Substitutions at the interface of an antibody and an ABM domain protein

The target is an ABM domain-containing protein from Sphingomonadales, or possibly one domain of it: MISTIVRFKLAPGETHEEALEEIKKTIPIYQAAAPALIRKAIHLDAEAGVGRSIYLWADRASAEAFFARASEMIKAKTGHAPDVEYLDCDIVVDNQSGDVIFN

The starting binder is an antibody Fv, with a heavy chain (HC) and a light chain (LC): VH: EVQLVESGGGLVKPGGSLRLSCAASGFSISTTAMNWVRQAPGKGLEWVSYIYLNGRTIYYADTVKGRFTISRDNAKNSLYLQMNSLRAEDTAVYYCARLTITSAVWGQGTTVTVSS VL: DIVMTQSPDSLAVSLGERATINCKSSQSYDGNPLGLMLLTWFQQKPGQPPKLLIYWADTRASGVPDRFSGSGSGTDFTLTISSLQAEDVAVYYCQNLYGDSMTFGQGTKLEIK

Co-folded model of the target and the binder:
């Protein structure tokens, strides 16, 4: 398993509500990325004009393939590539399933 | 070795009912959304229904809404389609499918014929 | 729902020549920076289930020959076969994965001229 932390810019002057409506359009992509994508949390800071997403992936190859292509698409659309940080998961504690995963 | 196998197709009169099953092997359906897609003789692919991995987010094509019910049994690793009030235009090969942004797994299909 | 419209409905191309199949969506994917990830192409030969050909609008699935390519943006997408081979005779479908439906184009039948 691997985590990614993704930092991205909002459109200039975009409100929280406007950013949220645009981000909702991406939900079907992340739903269809299962089972490779396990979880995603999306955070918006409209005052700072930025967003952050925290992902949990089943494997590094899936995450790398996704962001290699997604960064190109986002840069072409917005002018800015997202900042993607890859973090190997040594231990995952999942209280919803009751599982503990050692890597 | 990832495989989907449909069953339960057959001949049925208009207004009748039929239940399709799809057995998955080589992966757990509990981790992914599942679909039914049909193809009438000599026609194109028509998406029928979608069920998300939580079993509660469900969508239907307008042509089947109110007549068909998709369900899943994660313990049996199986997908189902209950078809009620069948019409001649429901005649098709019905495919079970796992469709993701990077991959697709299709069964071989099961034939449903609605004829008086 | 998003309607996917393919053109032409059928196409005859000589061996070794270029075949071009178009797909048009009723709504633009440009409102979504990752919208291209929702466009998929399938190949279906007689008596077989569909086979994944192109995902993410332009990325070949494993085992798909280099002569197949996908492109497009907004509402307009294209599947290209650069040098037609006999085994490429099939019906080709574009598919949308966006929203609360997973609609297919009506299909394009490709034949040898």
């Amino acid at each position: 398993m691997i985590s990614t932390i993704v930092r991205f810019k909002l459109a200039p002057g975009e409100t929280h509500e406007e950013a949220l409506e645009e981000i909702k359009k991406t939900i079907p992509i992340y739903q269809a990325a299962a089972p490779a994508l396990i979880r995603k949390a999306i955070h918006l800071d409209a005052e700072a004009g930025v967003g952050r997403s925290i992902y949990l992936w089943a494997d590094r190859a899936s995450a790398e393939a996704f962001f290699a292509r997604a960064s190109e698409m986002i840069k072409a659309k917005t002018g800015h590539a997202p900042d993607v940080e890859y973090l190997d998961c040594d231990i995952v504690v999942d209280n919803q399933s009751g599982d503990v995963i050692f890597n | 070795e990832v495989q989907l196998v449909e069953s339960g197709g057959g001949l049925v009169k208009p207004g009748g009912s039929l239940r399709l099953s799809c057995a998955a092997s080589g992966f757990s359906i509990s981790t992914t959304a599942m679909n039914w897609v049909r193809q009438a003789p000599g026609k194109g692919l028509e998406w029928v229904s979608y069920i998300y991995l939580n079993g509660r987010t469900i969508y239907y094509a307008d042509t089947v809404k109110g007549r068909f019910t998709i369900s899943r049994d994660n313990a049996k690793n199986s997908l189902y389609l209950q078809m009620n009030s069948l019409r001649a235009e429901d005649t098709a090969v019905y495919y079970c499918a796992r469709l993701t942004i990077t991959s697709a797994v299709w069964g071989q299909g099961t034939t449903v014929t609605v004829s008086s | 729902d998003i309607v996917m419209t393919q053109s032409p409905d059928s196409l005859a191309v000589s061996l070794g020549e270029r075949a071009t199949i178009n797909c048009k969506s009723s709504q633009s994917y440009d409102g979504n920076p990752l919208g291209l990830m929702l466009l998929t192409w399938f190949q279906q030969k007689p008596g077989q289930p569909p086979k994944l050909l192109i995902y993410w609008a332009d990325t070949r699935a494993s085992g798909v020959p280099d002569r197949f390519s996908g492109s497009g943006s907004g509402t307009d997408f294209t599947l290209t076969i650069s040098s037609l081979q006999a085994e490429d005779v099939a019906v080709y479908y574009c598919q949308n994965l966006y929203g609360d439906s997973m609609t297919f184009g009506q299909g394009t039948k490709l034949e040898i001229k």

Residues are numbered sequentially along each chain, not by an antibody scheme. All structures and outcomes here are computed predictions, and none comes from an experiment.

The site is mostly helical and spans two stretches of the target, Glu22 to Pro35 and Ala65 to Lys77. It offers nonpolar side chains in Ile29, Phe66, Ala70, Met73 and Ile74, along with positive charges in Lys25, Arg69 and Lys77. The binder's CDR-L1 reaches both stretches, CDR-L2 meets the region around target Arg69, and HC Ile101 in CDR-H3 lies against target Ile29, Ala32, Ala33 and Phe66. Each mutant is made from, and compared with, the best design so far, called the parent sequence.

The first mutant is HC Y52N in CDR-H2, where the tyrosine rests against target Gln31. Predicted affinity falls sharply. The mutant cannot be placed reliably on the target, so its contacts are unknown, but asparagine probably lacks the reach and broad surface of the ring.

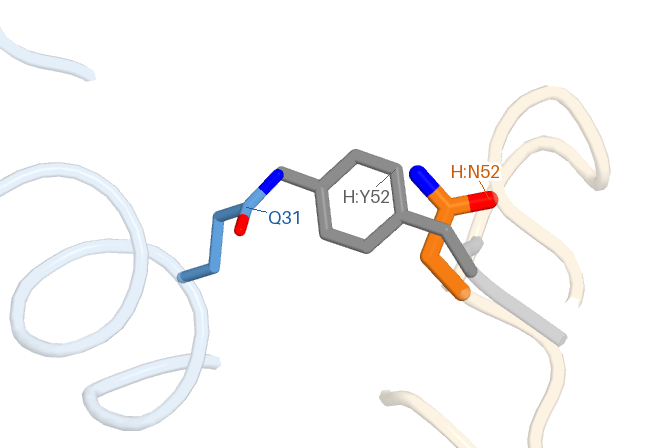
HC Y52N beside target Gln31, with the old side chain in gray, the new one in orange and target residues in blue. These views use one predicted model apiece and draw its polar contacts as dashes; the discussion ignores those that don't recur across predictions.

HC T31S and T32S each remove a methyl group from CDR-H1, where both threonines graze target Ala34 and Pro35. This mutant is a poorer predicted binder, with no dependable bound structure. The branched threonines may help shape the loop, though the two substitutions cannot be judged separately.

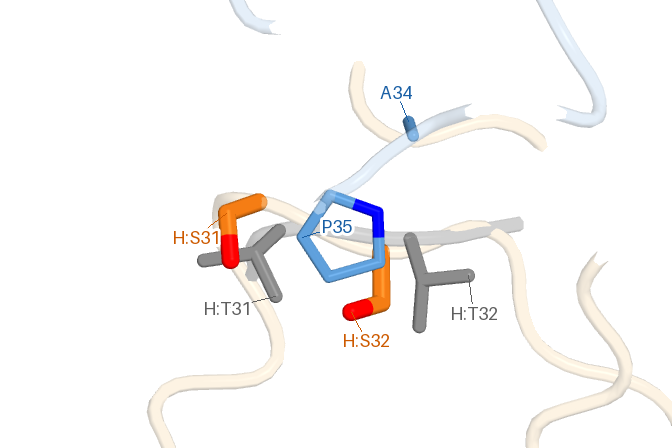
HC T31S and T32S with target Ala34 and Pro35.

LC M37F and G99S come as a pair. In CDR-L1, Met37 nestles among target Ile29, Phe66, Arg69, Ala70 and Met73, while Gly99 in CDR-L3 just brushes target Pro28. Predicted affinity decreases. The modelled complex is uncertain, and this mutant alone cannot show whether the ring, the serine or their combination is responsible.

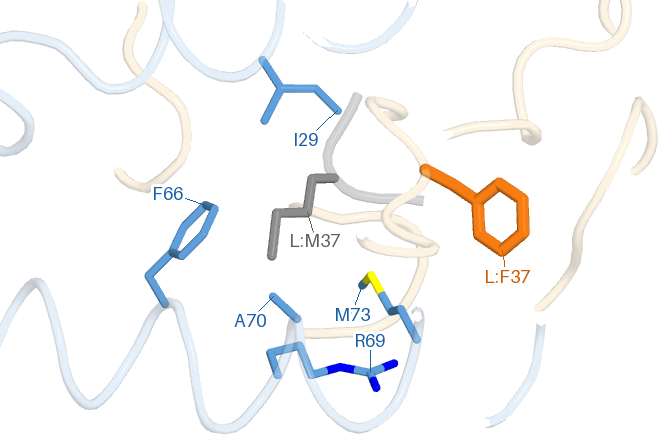
LC M37F, overlaid on the parent's pose, among target Ile29, Phe66, Arg69, Ala70 and Met73.

HC Y50S replaces a CDR-H2 tyrosine that makes only glancing contact with target Gln31. Predicted affinity falls, and the binding geometry is unresolved. So light a contact hardly explains the loss, but the ring may support neighboring binder loops.

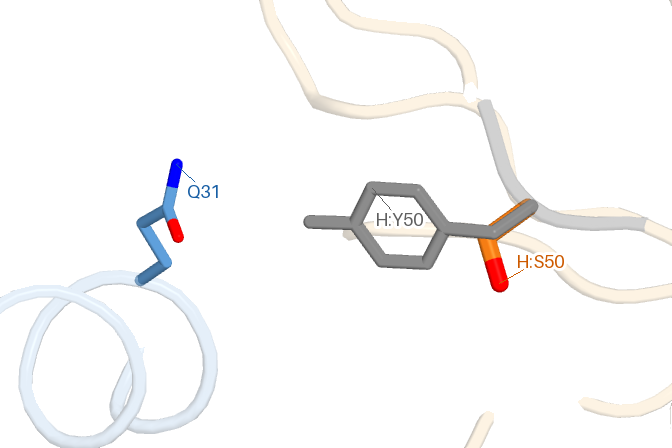
HC Y50S with target Gln31.

LC G99M puts a long side chain on the glycine at the edge of target Pro28. The result is a poorer predicted binder that finds no clear placement. Both mutants that replace this glycine have lost ground, suggesting that CDR-L3 needs its small size or backbone freedom.

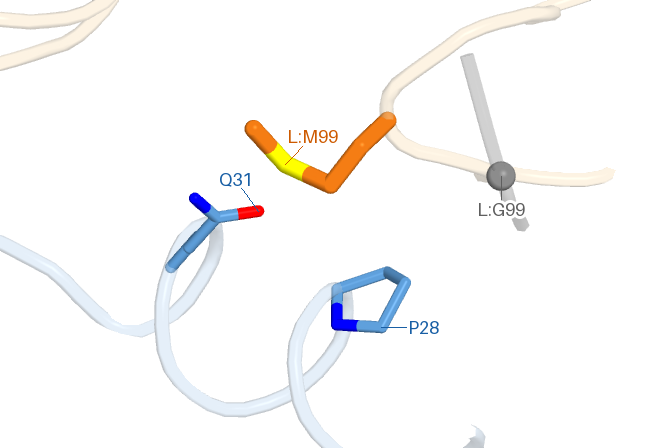
LC G99M, overlaid on the parent's pose, with target Pro28 and Gln31.

In CDR-L2, LC W56G is combined with D58Y. The tryptophan covers target Ala65, Phe66 and Arg69, and the aspartate forms a salt bridge with that same arginine. Predicted affinity decreases steeply. No trustworthy complex emerges, but glycine cannot supply the aromatic surface and tyrosine cannot supply the negative charge, so either loss could matter.

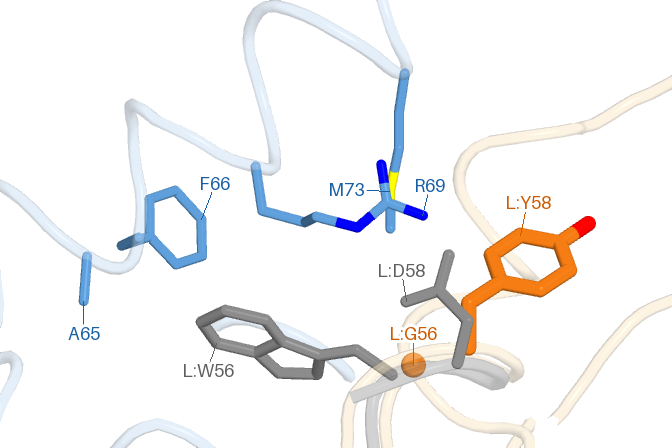
LC W56G and D58Y, overlaid on the parent's pose, with target Ala65, Phe66, Arg69 and Met73.

LC D30W changes a CDR-L1 residue whose backbone hydrogen bonds to target Lys77. Predicted affinity falls, and the new contacts cannot be assigned. A backbone bond could in principle survive the swap, so the cost may come from tryptophan's bulk or from removing a negative charge near the lysine.

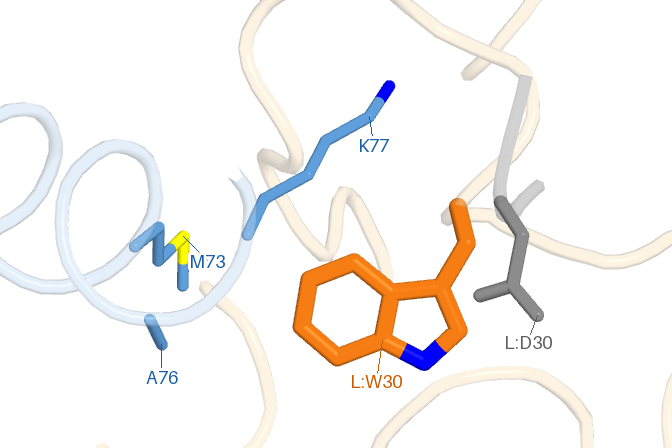
LC D30W with target Met73, Ala76 and Lys77.

LC Y98Q exchanges the CDR-L3 tyrosine lying against target Lys25 for glutamine. This mutant is a far poorer predicted binder, and its position on the target is in doubt. A flexible amide is probably a weak substitute for a flat ring as a packing surface.

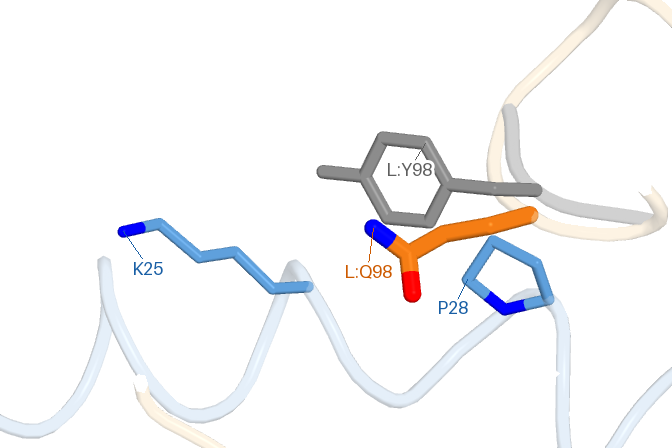
LC Y98Q, overlaid on the parent's pose, with target Lys25 and Pro28.

Another mutant joins HC Y52T, at the tyrosine on target Gln31, with LC L36W, at a leucine touching target Met73. There is a large decrease in predicted affinity, with no reliable structure to inspect. Given HC Y52N, losing the tyrosine could be explanation enough, which leaves the tryptophan's effect unknown.

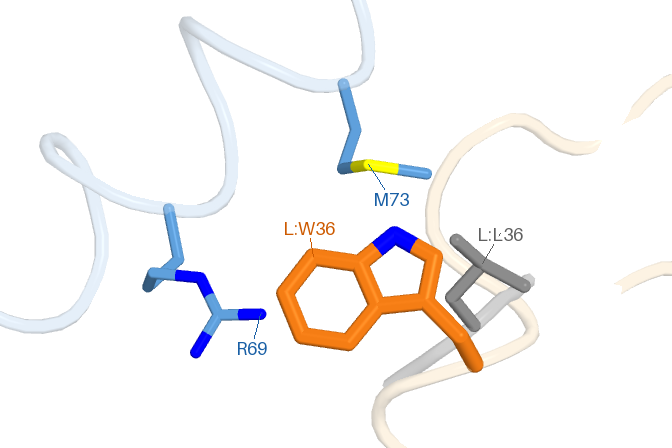
LC L36W with target Arg69 and Met73.

LC P33M replaces the CDR-L1 proline that meets target Ile74 and Lys77. Predicted affinity is essentially unchanged, and the parent sequence is kept. The methionine holds the contact with Ile74 but gives up the one with Lys77. Proline's rigid ring seems dispensable here, at least when another nonpolar side chain takes over.

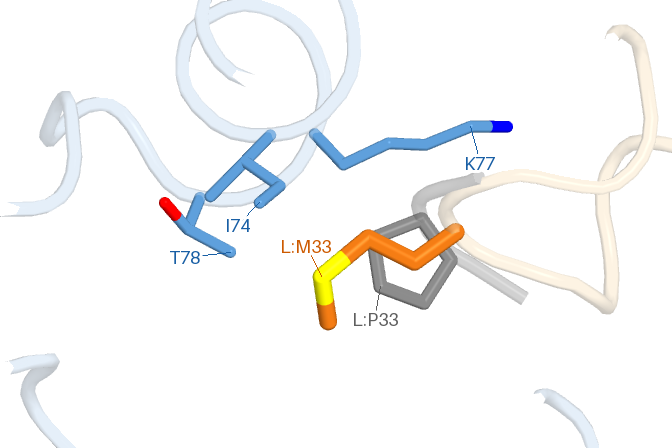
LC P33M with target Ile74, Lys77 and Thr78.

HC T32R and LC G31K each add a positive charge. The threonine skims target Ala34 and Pro35, and the glycine lightly contacts target Glu22, Lys25 and Lys77. Predicted affinity falls a long way, and the bound arrangement is unclear. Repulsion from the target lysines, crowding by either long side chain and loss of glycine's flexibility are all possible causes.

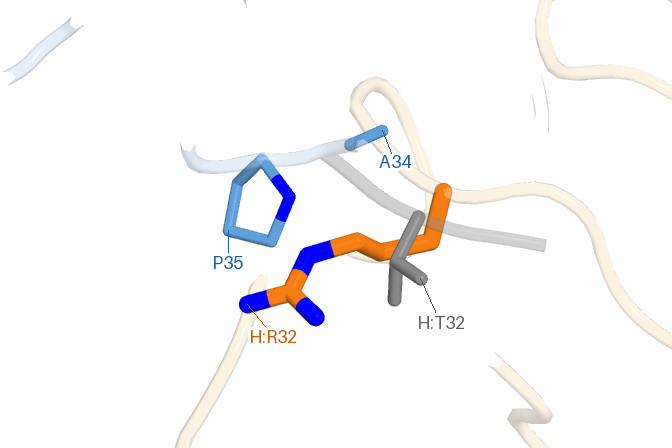
HC T32R with target Ala34 and Pro35.

LC Y29F and Y98L alter two tyrosines, the first without any lasting target contact and the second against target Lys25. The pair gives a much poorer predicted binder whose contacts cannot be read. LC Y29F may contribute, but mutants with glutamine and leucine at LC position 98 both fare badly, hinting that nonpolar character alone cannot replace that tyrosine.

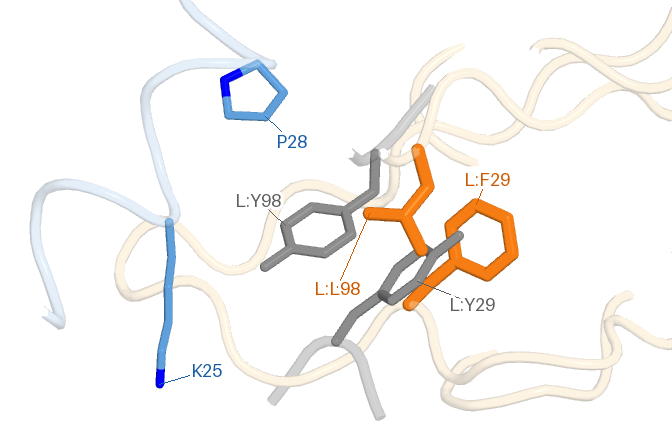
LC Y98L and Y29F with target Lys25 and Pro28.

LC L34M and M37K both sit in CDR-L1. The leucine touches target Ala70, Met73 and Ile74, and the methionine occupies the patch around target Ile29 and Phe66. Predicted affinity decreases greatly, without a convincing model of the complex. Lysine is the likelier cause, since it would bring a positive charge into nonpolar surroundings beside target Arg69, but neither substitution is tested alone.

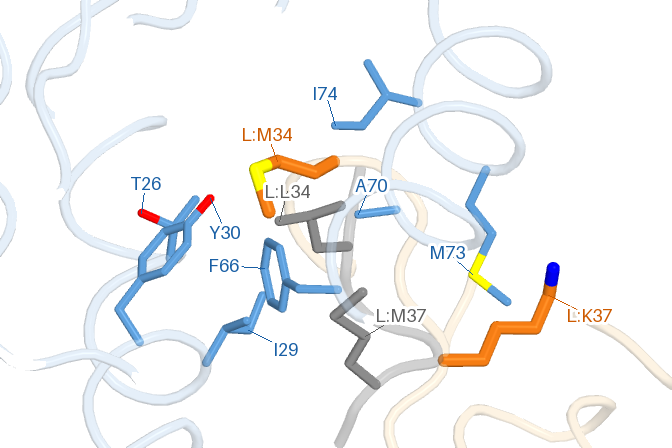
LC L34M and M37K with target Thr26, Ile29, Tyr30, Phe66, Ala70, Met73 and Ile74.

HC T102N in CDR-H3 and LC G35L in CDR-L1 change residues that make no consistent contact with the target. Predicted affinity rises, and both substitutions enter the parent sequence. HC Asn102 still has no steady partner, and LC Leu35 only grazes target Lys25 and Ile29.

Contacts also shift elsewhere. LC Pro33 picks up target Met73, LC Leu38 reaches target Pro28, and the backbone of LC Trp56 hydrogen bonds to target Arg69. Meanwhile LC Asn32 loses its hydrogen bond to the backbone of target Lys25, and LC Leu34 leaves target Met73. The benefit may come from the LC loops settling differently on the helices, although neither substitution can claim it alone.

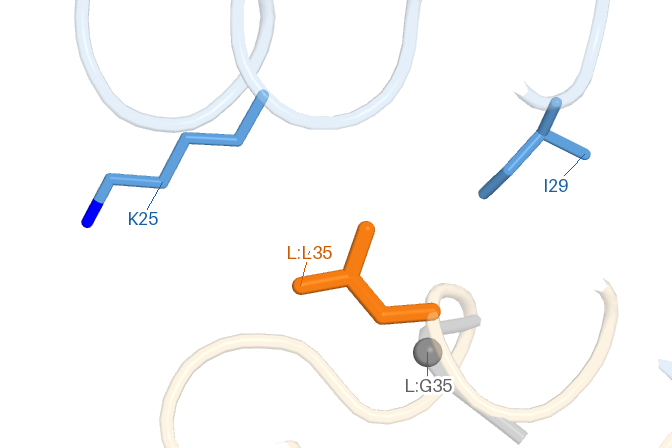
LC G35L with target Lys25 and Ile29.

On this new parent sequence, LC M37F is made by itself, at the methionine contacting target Ile29, Phe66, Arg69, Ala70 and Met73. Predicted affinity increases, and the substitution is kept. Phenylalanine touches the same residues, so the gain plausibly reflects a snugger fit by a rigid ring next to target Phe66. The earlier loss with LC M37F may have come from its companion G99S, or the ring may help only once HC T102N and LC G35L are present.

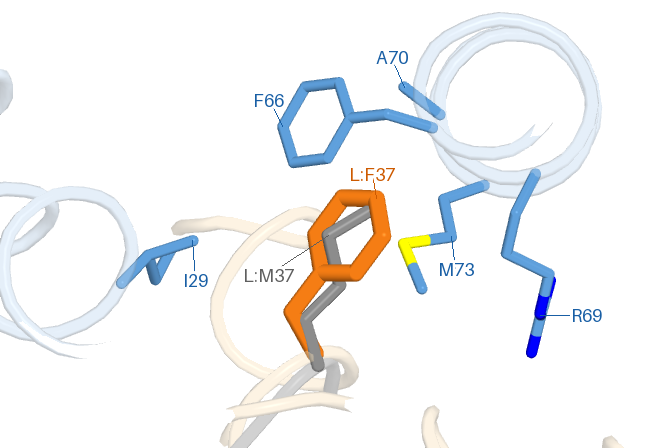
LC M37F among target Ile29, Phe66, Arg69, Ala70 and Met73.

The best design overall carries HC T102N, LC G35L and LC M37F: VH: EVQLVESGGGLVKPGGSLRLSCAASGFSISTTAMNWVRQAPGKGLEWVSYIYLNGRTIYYADTVKGRFTISRDNAKNSLYLQMNSLRAEDTAVYYCARLTINSAVWGQGTTVTVSS VL: DIVMTQSPDSLAVSLGERATINCKSSQSYDGNPLLLFLLTWFQQKPGQPPKLLIYWADTRASGVPDRFSGSGSGTDFTLTISSLQAEDVAVYYCQNLYGDSMTFGQGTKLEIK

It is a far better predicted binder than the starting design, though confidence in its modelled interface is only moderate.

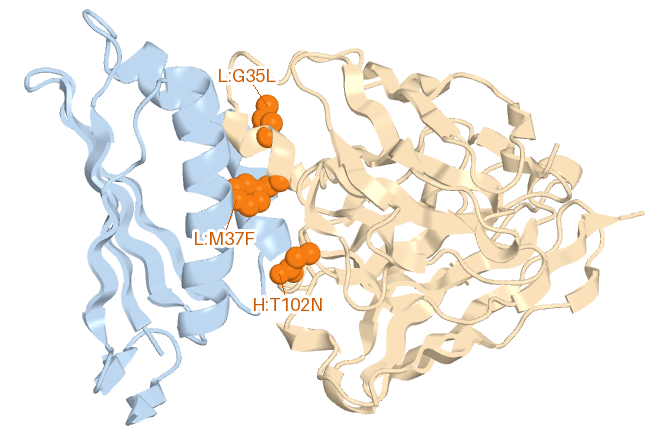
The whole final complex, with the target in pale blue, the binder in pale orange and side chains that differ from the start as orange spheres.

For this target, the predictions favor nonpolar coverage of both helical stretches. At the center is phenylalanine at LC position 37, accompanied by LC Leu34, Leu36 and Leu38, while LC position 33 accepted methionine about as well as proline in the starting design. HC Ile101 adds packing and a backbone-to-backbone hydrogen bond with target Ala32, though it is never varied. LC Leu35 and HC Asn102 are favored as a pair despite little direct contact.

Around that center, the predictions favor tyrosines at HC positions 50 and 52 near target Gln31, and at LC position 98, which rests on target Pro28 in the final model. They also favor keeping LC Trp56 and Asp58 together at target Arg69, even though the aspartate ends up near the like charge of target Glu72. The changes to avoid are shrinking those aromatic residues, enlarging LC Gly99 and putting tryptophan in place of LC Asp30. Added positive charge also looks risky near the target's lysines or its nonpolar patch, although that evidence comes only from paired substitutions.